The target is a bacterial phosphate ABC transporter ATP-binding protein.

Target sequence: MFQSAHGLSEGQQQRLSIARAIALKPEVLLMDEPTSALDPIATNKIEQLIHQLKKSYSIVIVTHSMAQAQRVSDETVFFYEGRVLEHGTTKQIFTQPNNEKTKDYIDGRIG

Starting binder sequence: RPPGENFIAAIVLEEGISPREKARLIAEGLARLYERYAASSSNPREARDYRRLIRRFRREAARLAQ

Folding the sequences together gives this model.
């Protein structure tokens, strides 16, 4: 059940949270697991919103969903132990990662 | 739920921002996000872990700014 105590679905709450962040006119919109609690229909709506917002903002999505990263992003950064270990195009990162740790993370062998 | 120390950041950015500046903005943004998480945490161990991550991401942002 996705209905919140405030009468808004999880997806509606997420869109409202994004709208509040935009009102601050940030240089970068950082979203931490923005769709992890959402069903597929709500996830798609958030991803559509991200597509529109990229025209006006730099957007960073922290996610454990490899499929989402591949659907929405142009570039992917792998942080390992708090440091950038690898940064490249999303295609390169997911098909030919340069670092063994990156490959292990994508393949689910480390978390 | 905050990411740990190992995660991916998927970037949806306009062209014209260098890869180094993109990475710096991510690190700075994560430090600010974890500041909010640390401030809202009622678990002292959890808050200490968030503060460790804040320091690491601020250091990385500073390194990338050079």
């Amino acid at each position: 059940m996705f209905q919140s105590a405030h009468g808004l679905s999880e997806g509606q709450q997420q869109r409202l949270s994004i709208a509040r962040a935009i009102a601050l006119k940030p240089e970068v919109l950082l979203m931490d697991e923005p769709t992890s609690a959402l069903d597929p229909i709500a996830t798609n709506k958030i991803e559509q919103l991200i597509h529109q917002l990229k025209k006006s903002y730099s957007i960073v999505i922290v996610t454990h969903s490899m499929a989402q990263a591949q659907r929405v992003s142009d570039e992917t950064v792998f942080f390992y132990e708090g440091r950038v270990l690898e940064h490249g195009t999303t295609k390169q990162i997911f098909t030919q990662p340069n670092n063994e740790k990156t490959k292990d993370y994508i393949d689910g062998r480390i978390g | 739920r905050p990411p740990g120390e190992n995660f991916i950041a998927a970037i949806v950015l306009e062209e014209g921002i260098s890869p180094r500046e993109k990475a710096r903005l991510i690190a700075e943004g994560l430090a600010r996000l974890y500041e909010r998480y640390a401030a809202s945490s009622s678990n002292p161990r959890e808050a200490r872990d968030y503060r460790r991550l804040i320091r690491r991401f601020r250091r990385e942002a500073a390194r990338l700014a050079q």

All structures and binding outcomes described here were predicted by computation rather than measured.

## Round 1: I8F and D49N

The binder's Ile8, on its strand, made a backbone hydrogen bond with the target's Thr63 and packed against Thr63, Met66, Thr76, Phe78 and Tyr105. Binder Asp49, in the second helix, had no stable target contact. Introduced together, I8F and D49N were a predicted improvement for binding, and both were carried forward. Phe8 kept the backbone bond and reached target Phe94, while Asn49 grazed target Arg83. A ring plausibly suited this aromatic pocket, though neither substitution was tested alone.

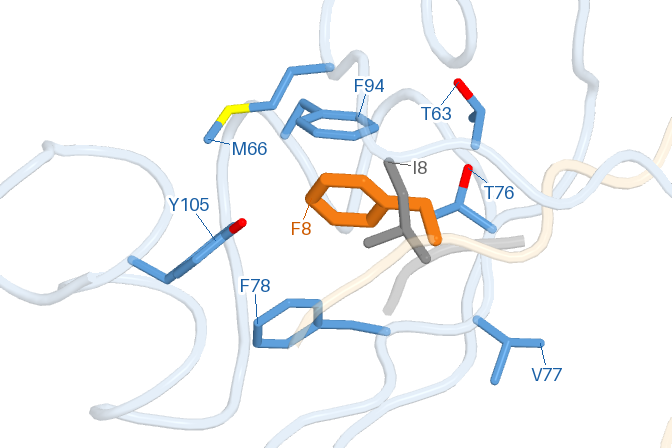
I8F with the old side chain in gray, the new one in orange and target residues, including Met66, Phe78, Phe94 and Tyr105, in blue. In every panel, a dashed line is a polar contact in that particular model; some don't hold up in repeat predictions, and the text doesn't count them.

## Round 2: P3E and F7Y

Binder Pro3, in a loop, had no lasting target contact, while Phe7 lay against the target's Val62, His64 and Phe79. Following P3E and F7Y, the binder was predicted to bind about as strongly as before, and neither was retained. Glu3 found no partner and Tyr7 reproduced the phenylalanine's contacts, suggesting that the ring mattered and the hydroxyl added little.

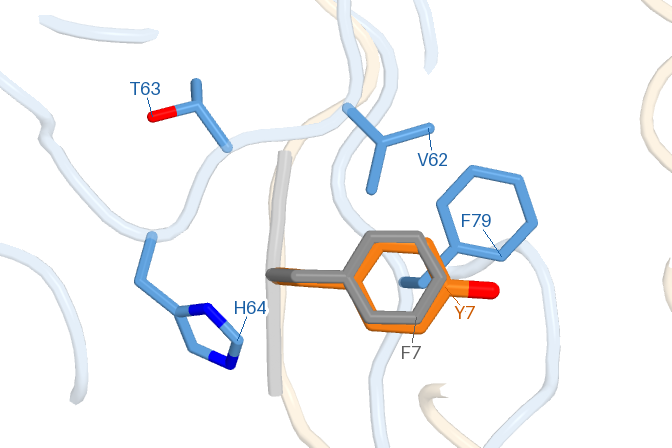
F7Y beside target Val62, His64 and Phe79.

## Round 3: L33K

Leu33, in the binder's first helix, packed against the target's Val62 and Phe79. As a result of L33K, predicted affinity decreased, so leucine stayed. Lys33 formed a salt bridge with target Asp32, but the pose shifted and binder Val12 lost target Ile50 and Val72. The charge pair apparently could not replace the hydrophobic packing.

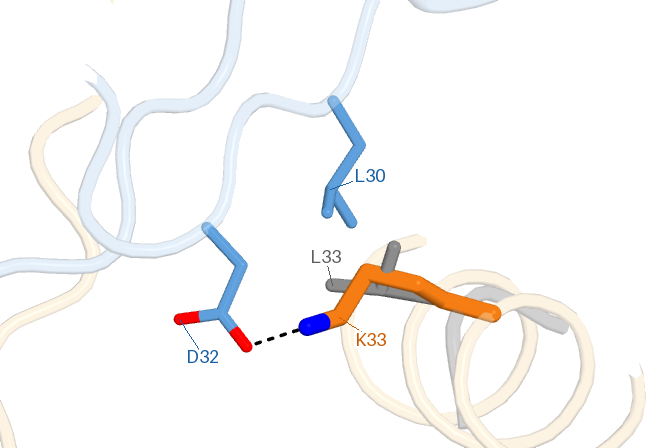
L33K near target Leu30 and Asp32, with the old binder overlaid on the new pose.

## Round 4: A10Y

Ala10, on the binder's strand, bonded to the backbone of target Ile61 and touched Ala69. Introduced into this binder, A10Y was a large predicted setback and was dropped. Tyr10 kept the bond and met more target residues, including Thr63, Thr76 and Phe94, while binder Asn6 and Phe7 lost contacts. The ring probably crowded the space beside binder Phe8 and disturbed the strand's seating.

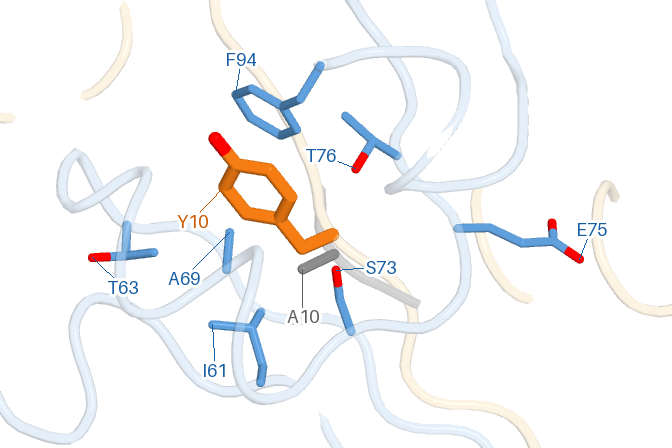
A10Y among target Ile61, Thr63, Ala69, Thr76 and Phe94.

## Round 5: R32Q

Arg32, in the binder's first helix, hydrogen-bonded to the backbone of target Val28. Following R32Q, the binder was predicted to bind more strongly, and this became the best design so far. Gln32 only brushed target Val28 and Leu30, while binder Glu15 gained contact with target Lys55. A shorter, neutral polar side chain may have sat more easily beside this hydrophobic surface, but the contacts gave no firm explanation.

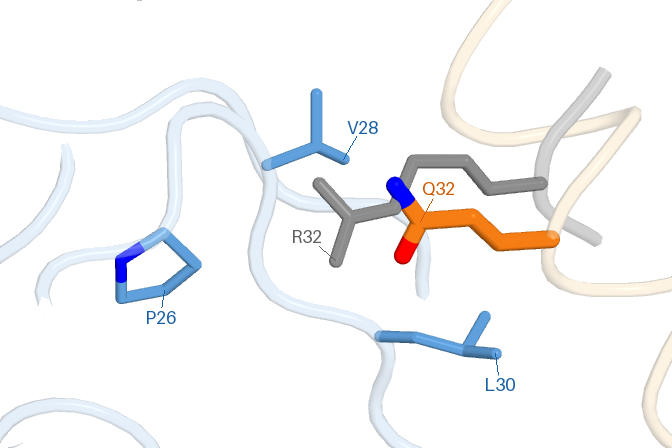
R32Q near target Pro26, Val28 and Leu30.

## Round 6: E5I and L33N

The binder's loop residue Glu5 hydrogen-bonded to target His64, and its Leu33 rested on target Leu30, Val62 and Phe79. As a result of E5I and L33N, modelled affinity decreased, and both were discarded. In a shifted pose, Ile5 made backbone bonds with target Glu81 and Gly82, and Asn33 traded hydrophobic packing for a hydrogen bond to target Asp32. The resemblance to L33K pointed toward position 33, although this pairing could not establish that.

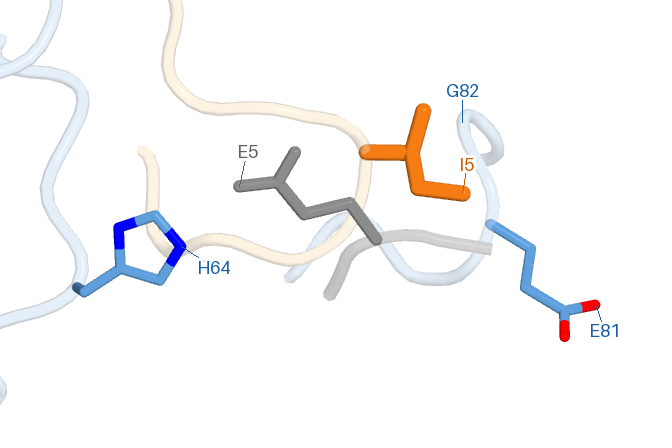
E5I near target His64, Glu81 and Gly82.

## Round 7: L33A

Here binder Leu33, which covered target Leu30, Val62 and Phe79, was shortened to alanine. L33A was a large predicted setback for binding and was not kept. No reliable pose emerged, so there were no new contacts to read. Since alanine added neither charge nor polarity, the likely cause was simply the loss of hydrophobic bulk.

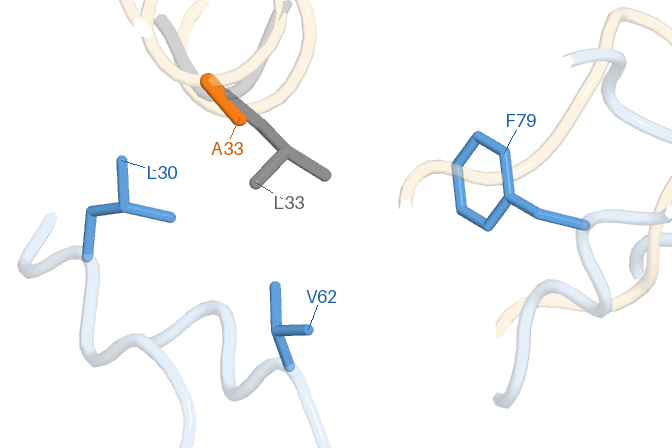
L33A with target Leu30, Val62 and Phe79, the variant overlaid on the earlier design's pose.

## Round 8: L13D

Leu13, in the loop after the binder's strand, lay against target Asp74 and Glu75 and made a backbone hydrogen bond to Asp74. Following L13D, the binder was predicted to bind much more weakly, so leucine remained. Asp13 hydrogen-bonded to target Ser58 but sat close to the like charge of Glu75, and the pose shifted. Repulsion from this acidic patch probably also pulled binder Glu14 away from target Tyr57.

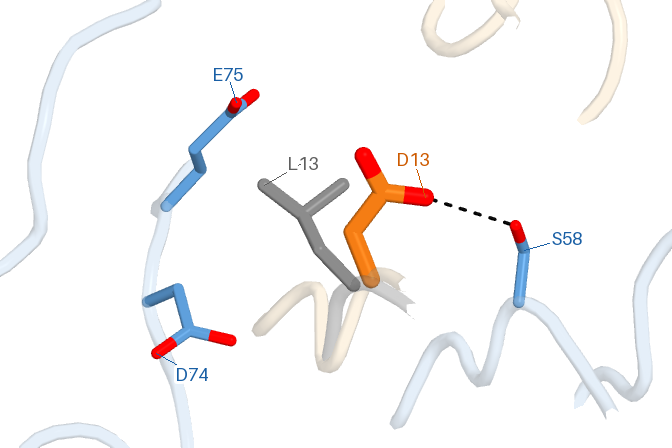
L13D beside target Ser58, Asp74 and Glu75.

## Round 9: A9L

Ala9, on the binder's strand, paired with the backbone of target Val77 and touched Phe79. As a result of A9L, predicted affinity decreased, and alanine was retained. Leu9 kept the pairing and added packing on target Val60, Val62 and Val77, while binder Glu15 lost target Lys55. The chemistry matched, so the difficulty was probably size, in a space shared with the binder's first helix.

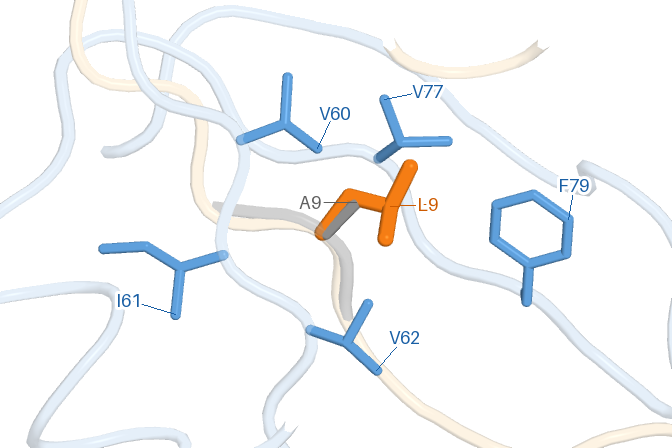
A9L among target Val60, Val62, Val77 and Phe79.

## Round 10: I11Q

The binder's strand residue Ile11 made backbone bonds with target Asp74 and Glu75 and packed on Glu75. Introduced into this binder, I11Q was a predicted setback and was set aside. The binder adopted a different pose, with Gln11 bonding to target Thr63, Val77, Phe79 and Tyr105. The branched, hydrophobic isoleucine may have helped hold the strand in register, which backbone bonds alone would do poorly.

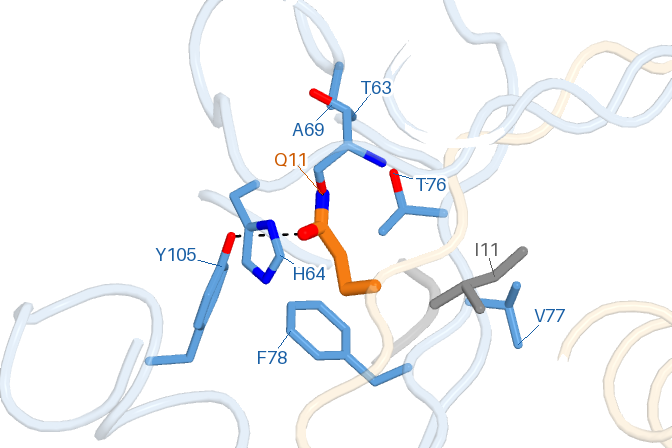
I11Q near target Thr63, Val77, Phe78 and Tyr105, with the old binder overlaid on the new pose.

## Round 11: R1N and Q32V

The binder's N-terminal Arg1 formed a salt bridge with target Asp32, and its Gln32 lightly touched target Val28 and Leu30. Following R1N and Q32V, the binder was predicted to bind more weakly, and neither was kept. Neither new residue held a stable target contact, and binder Glu14 and Glu15 lost packing. The missing salt bridge or valine's poorer fit to a helix could each have been responsible.

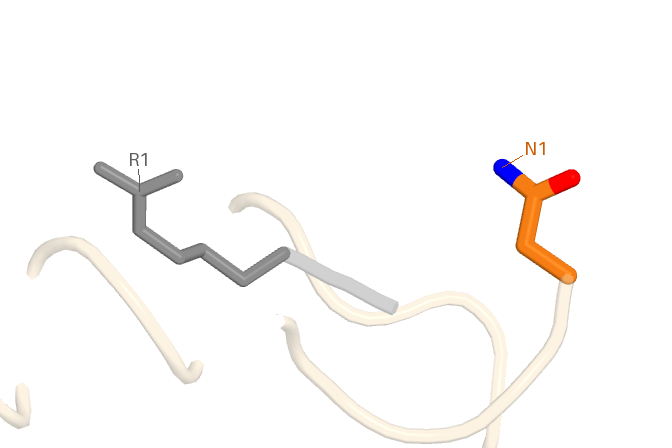
R1N with the old binder overlaid on the new pose and no target residue close enough to draw.

## Round 12: E5S

Glu5, in the binder's N-terminal loop, hydrogen-bonded to target His64. With E5S, predicted affinity held, and the best design so far stayed unchanged. Ser5 only skimmed target His64, Phe79, Glu81 and Gly82, while binder Tyr34 gained a hydrogen bond to the Gly82 backbone. The bond to His64 therefore seemed dispensable.

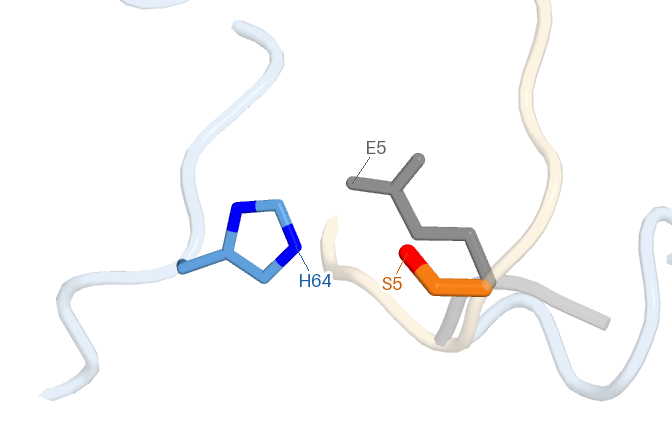
E5S beside target His64.

## Round 13: E14D

The binder's loop residue Glu14 lay along target Ser56, Tyr57 and Ser58, with a backbone hydrogen bond to Ser58. Introduced into this binder, E14D was a large predicted setback and was dropped. Asp14 kept only packing on Ser58, and binder Glu15 lost its backbone bond and packing with target Lys54. With the charge unchanged, the likely issue was aspartate's shorter reach or different backbone preferences.

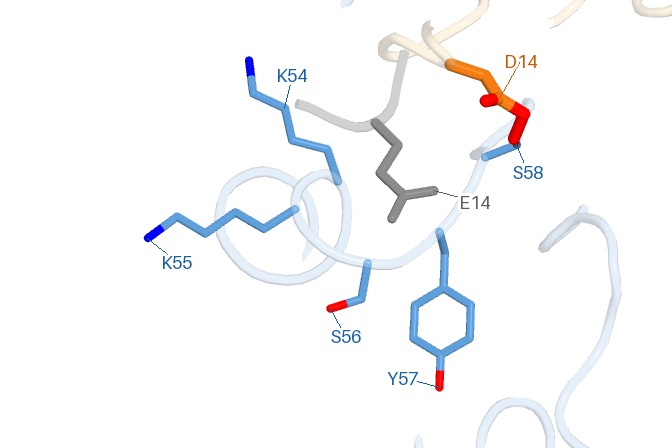
E14D alongside target Lys54, Ser56, Tyr57 and Ser58.

## Round 14: A9W and E14M

Binder Ala9 touched target Phe79 and paired with Val77, while binder Glu14 lay along target Ser56, Tyr57 and Ser58. Following A9W and E14M, the binder was predicted to bind far more weakly, and both were discarded. Met14 preserved the glutamate's contacts, and Trp9 spread across target Val62, Val77, Phe79 and Val84. Given A9L, crowding at position 9 was a reasonable suspect, but losing the charge at 14 may also have mattered.

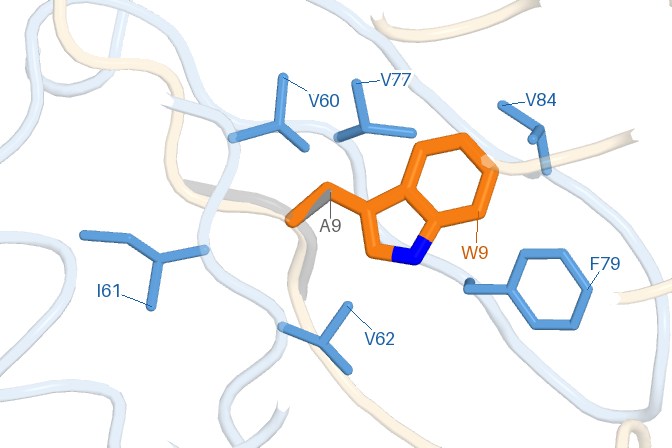
A9W among target Val62, Val77, Phe79 and Val84.

## Round 15: V12T and E14Q

Val12, on the binder's strand, nestled among target Ile50, Lys54, Ile59, Val72 and Ser73, and binder Glu14 lay against target Ser56, Tyr57 and Ser58. As a result of V12T and E14Q, computed affinity decreased, so neither went forward. Thr12 hydrogen-bonded to target Asp74 but packed only on Lys54, while Gln14 kept just its backbone bond to Ser58. A hydroxyl probably suited the largely hydrophobic pocket poorly, though the two effects were not separated.

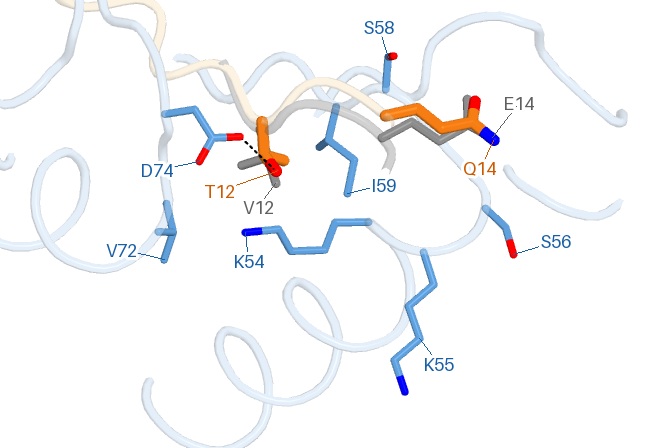
V12T and E14Q near target Lys54, Ser58, Ile59, Val72 and Asp74.

## Round 16: I26T

Ile26, in the binder's first helix, made only glancing contact with target Glu75 and His87. Introduced into this binder, I26T was a large predicted improvement and gave the new best design so far. Thr26 merely grazed target Ser58 and Glu75. Elsewhere, binder Glu15 gained a salt bridge with target Lys54, and binder Tyr37 and Tyr50 settled onto target Phe79. Its own contacts did not explain the gain, but the smaller threonine may have let the helices seat better.

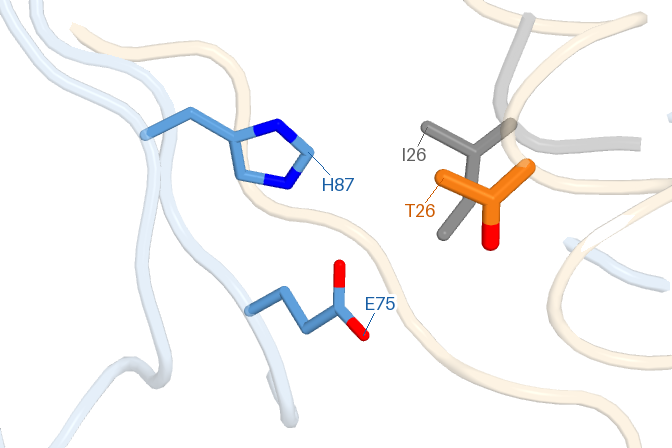
I26T near target Glu75 and His87.

## Round 17: N6P and I17L

Asn6, on the binder's strand, packed on target Phe78, Tyr80 and Tyr105 and hydrogen-bonded to the backbones of Glu81 and Gly111. The binder's loop residue Ile17 had no stable target contact. Following N6P and I17L, the binder was predicted to bind more weakly, and both were dropped. Leu17 also found no partner. Pro6 kept the packing and made a backbone bond to target His64, but lost both of the asparagine's bonds. That loss was a plausible cause, though not an isolated one, and the contacts gained with I26T also disappeared.

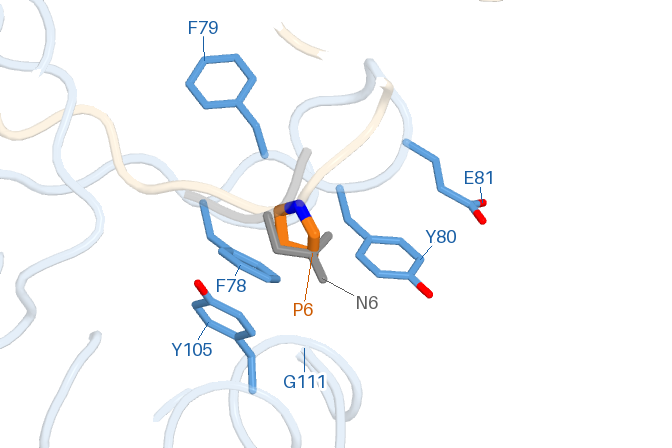
N6P among target Phe78, Tyr80, Glu81, Tyr105 and Gly111.

## Round 18: N49E

Asn49, in the binder's second helix, just reached target Arg83. As a result of N49E, predicted affinity decreased, so asparagine stayed. Glu49 made no lasting contact despite its complementary charge. Binder Tyr37 and Tyr50 left target Phe79, and binder Glu15 lost its salt bridge with target Lys54. The effect appeared indirect, and the local contacts did not account for it.

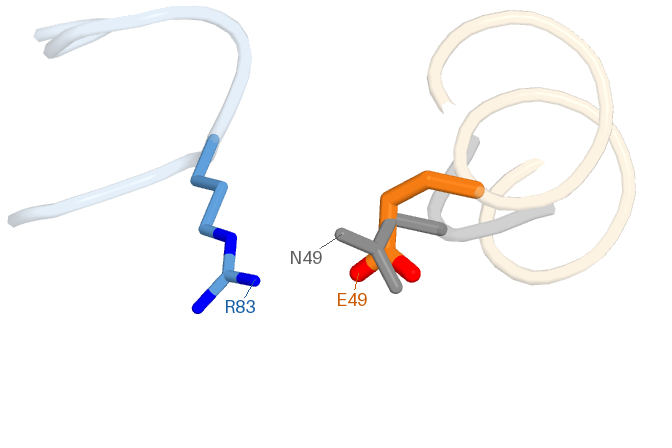
N49E near target Arg83.

## Round 19: L33A

L33A was tried again, now alongside Thr26, in a binder whose Leu33 packed on target Val62. The substitution was a predicted setback and was not kept, although the drop was smaller than in round 7. Ala33 touched target Leu30 instead of Val62, and binder Leu25 and Leu30 lost their packing on target Val28 and Val77, respectively. Leucine's bulk again seemed to help seat the helix.

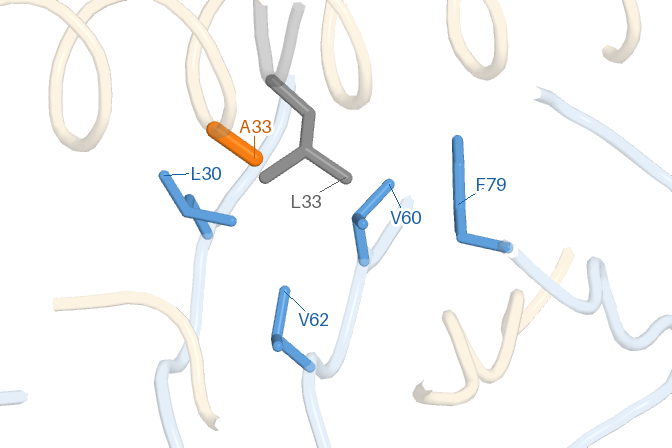
L33A with target Leu30, Val60, Val62 and Phe79.

## The best design and what the target favors

The best design overall came from round 16 and carried I8F, I26T, R32Q and D49N. It was predicted to bind far better than the starting binder, with a confidently modelled interface.

Final binder sequence: RPPGENFFAAIVLEEGISPREKARLTAEGLAQLYERYAASSSNPREARNYRRLIRRFRREAARLAQ

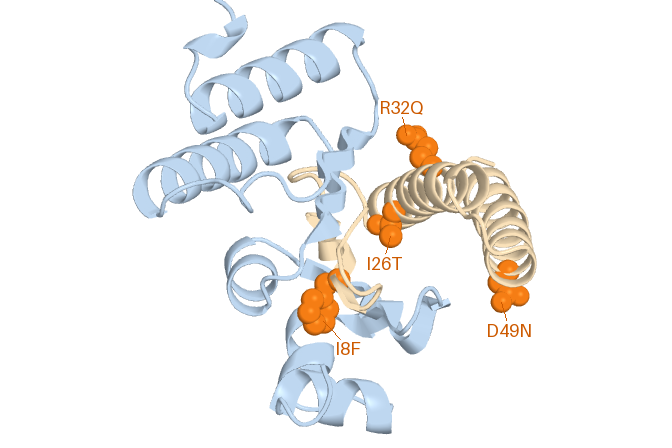
The final complex, with the target in pale blue, the binder in pale orange and the side chains that differ from the start as orange spheres.

The predictions favored a binder strand whose residues 7 to 12 paired through their backbone with two target segments, Ile59 to Thr63 and Asp74 to Phe79. Along it, the preferred side chains were a hydrogen-bonding asparagine at 6, an aromatic ring at 7, alanines at 9 and 10, and branched hydrophobic residues at 11 and 12. Phenylalanine at 8 occupied the pocket of target Met66, Phe78, Phe94 and Tyr105. The evidence for positions 6, 8 and 12 came only from paired substitutions.

Beyond the strand, the predictions favored binder Leu13, Glu14 along target Ser56 to Ser58, and Glu15 against target Lys54. In the helices, they favored Leu33 on target Val62 and tyrosines around target Phe79, with neutral polar residues at the lightly engaged binder positions 26, 32 and 49. Binder positions 3 and 5 appeared more forgiving.

The changes to avoid, by these predictions, were bulk at binder positions 9 and 10, an acid at 13 beside target Asp74 and Glu75, a shortened side chain at 14, and a small or polar residue at 33. Extra contacts at a substituted residue often came with lost contacts elsewhere and weaker predicted binding.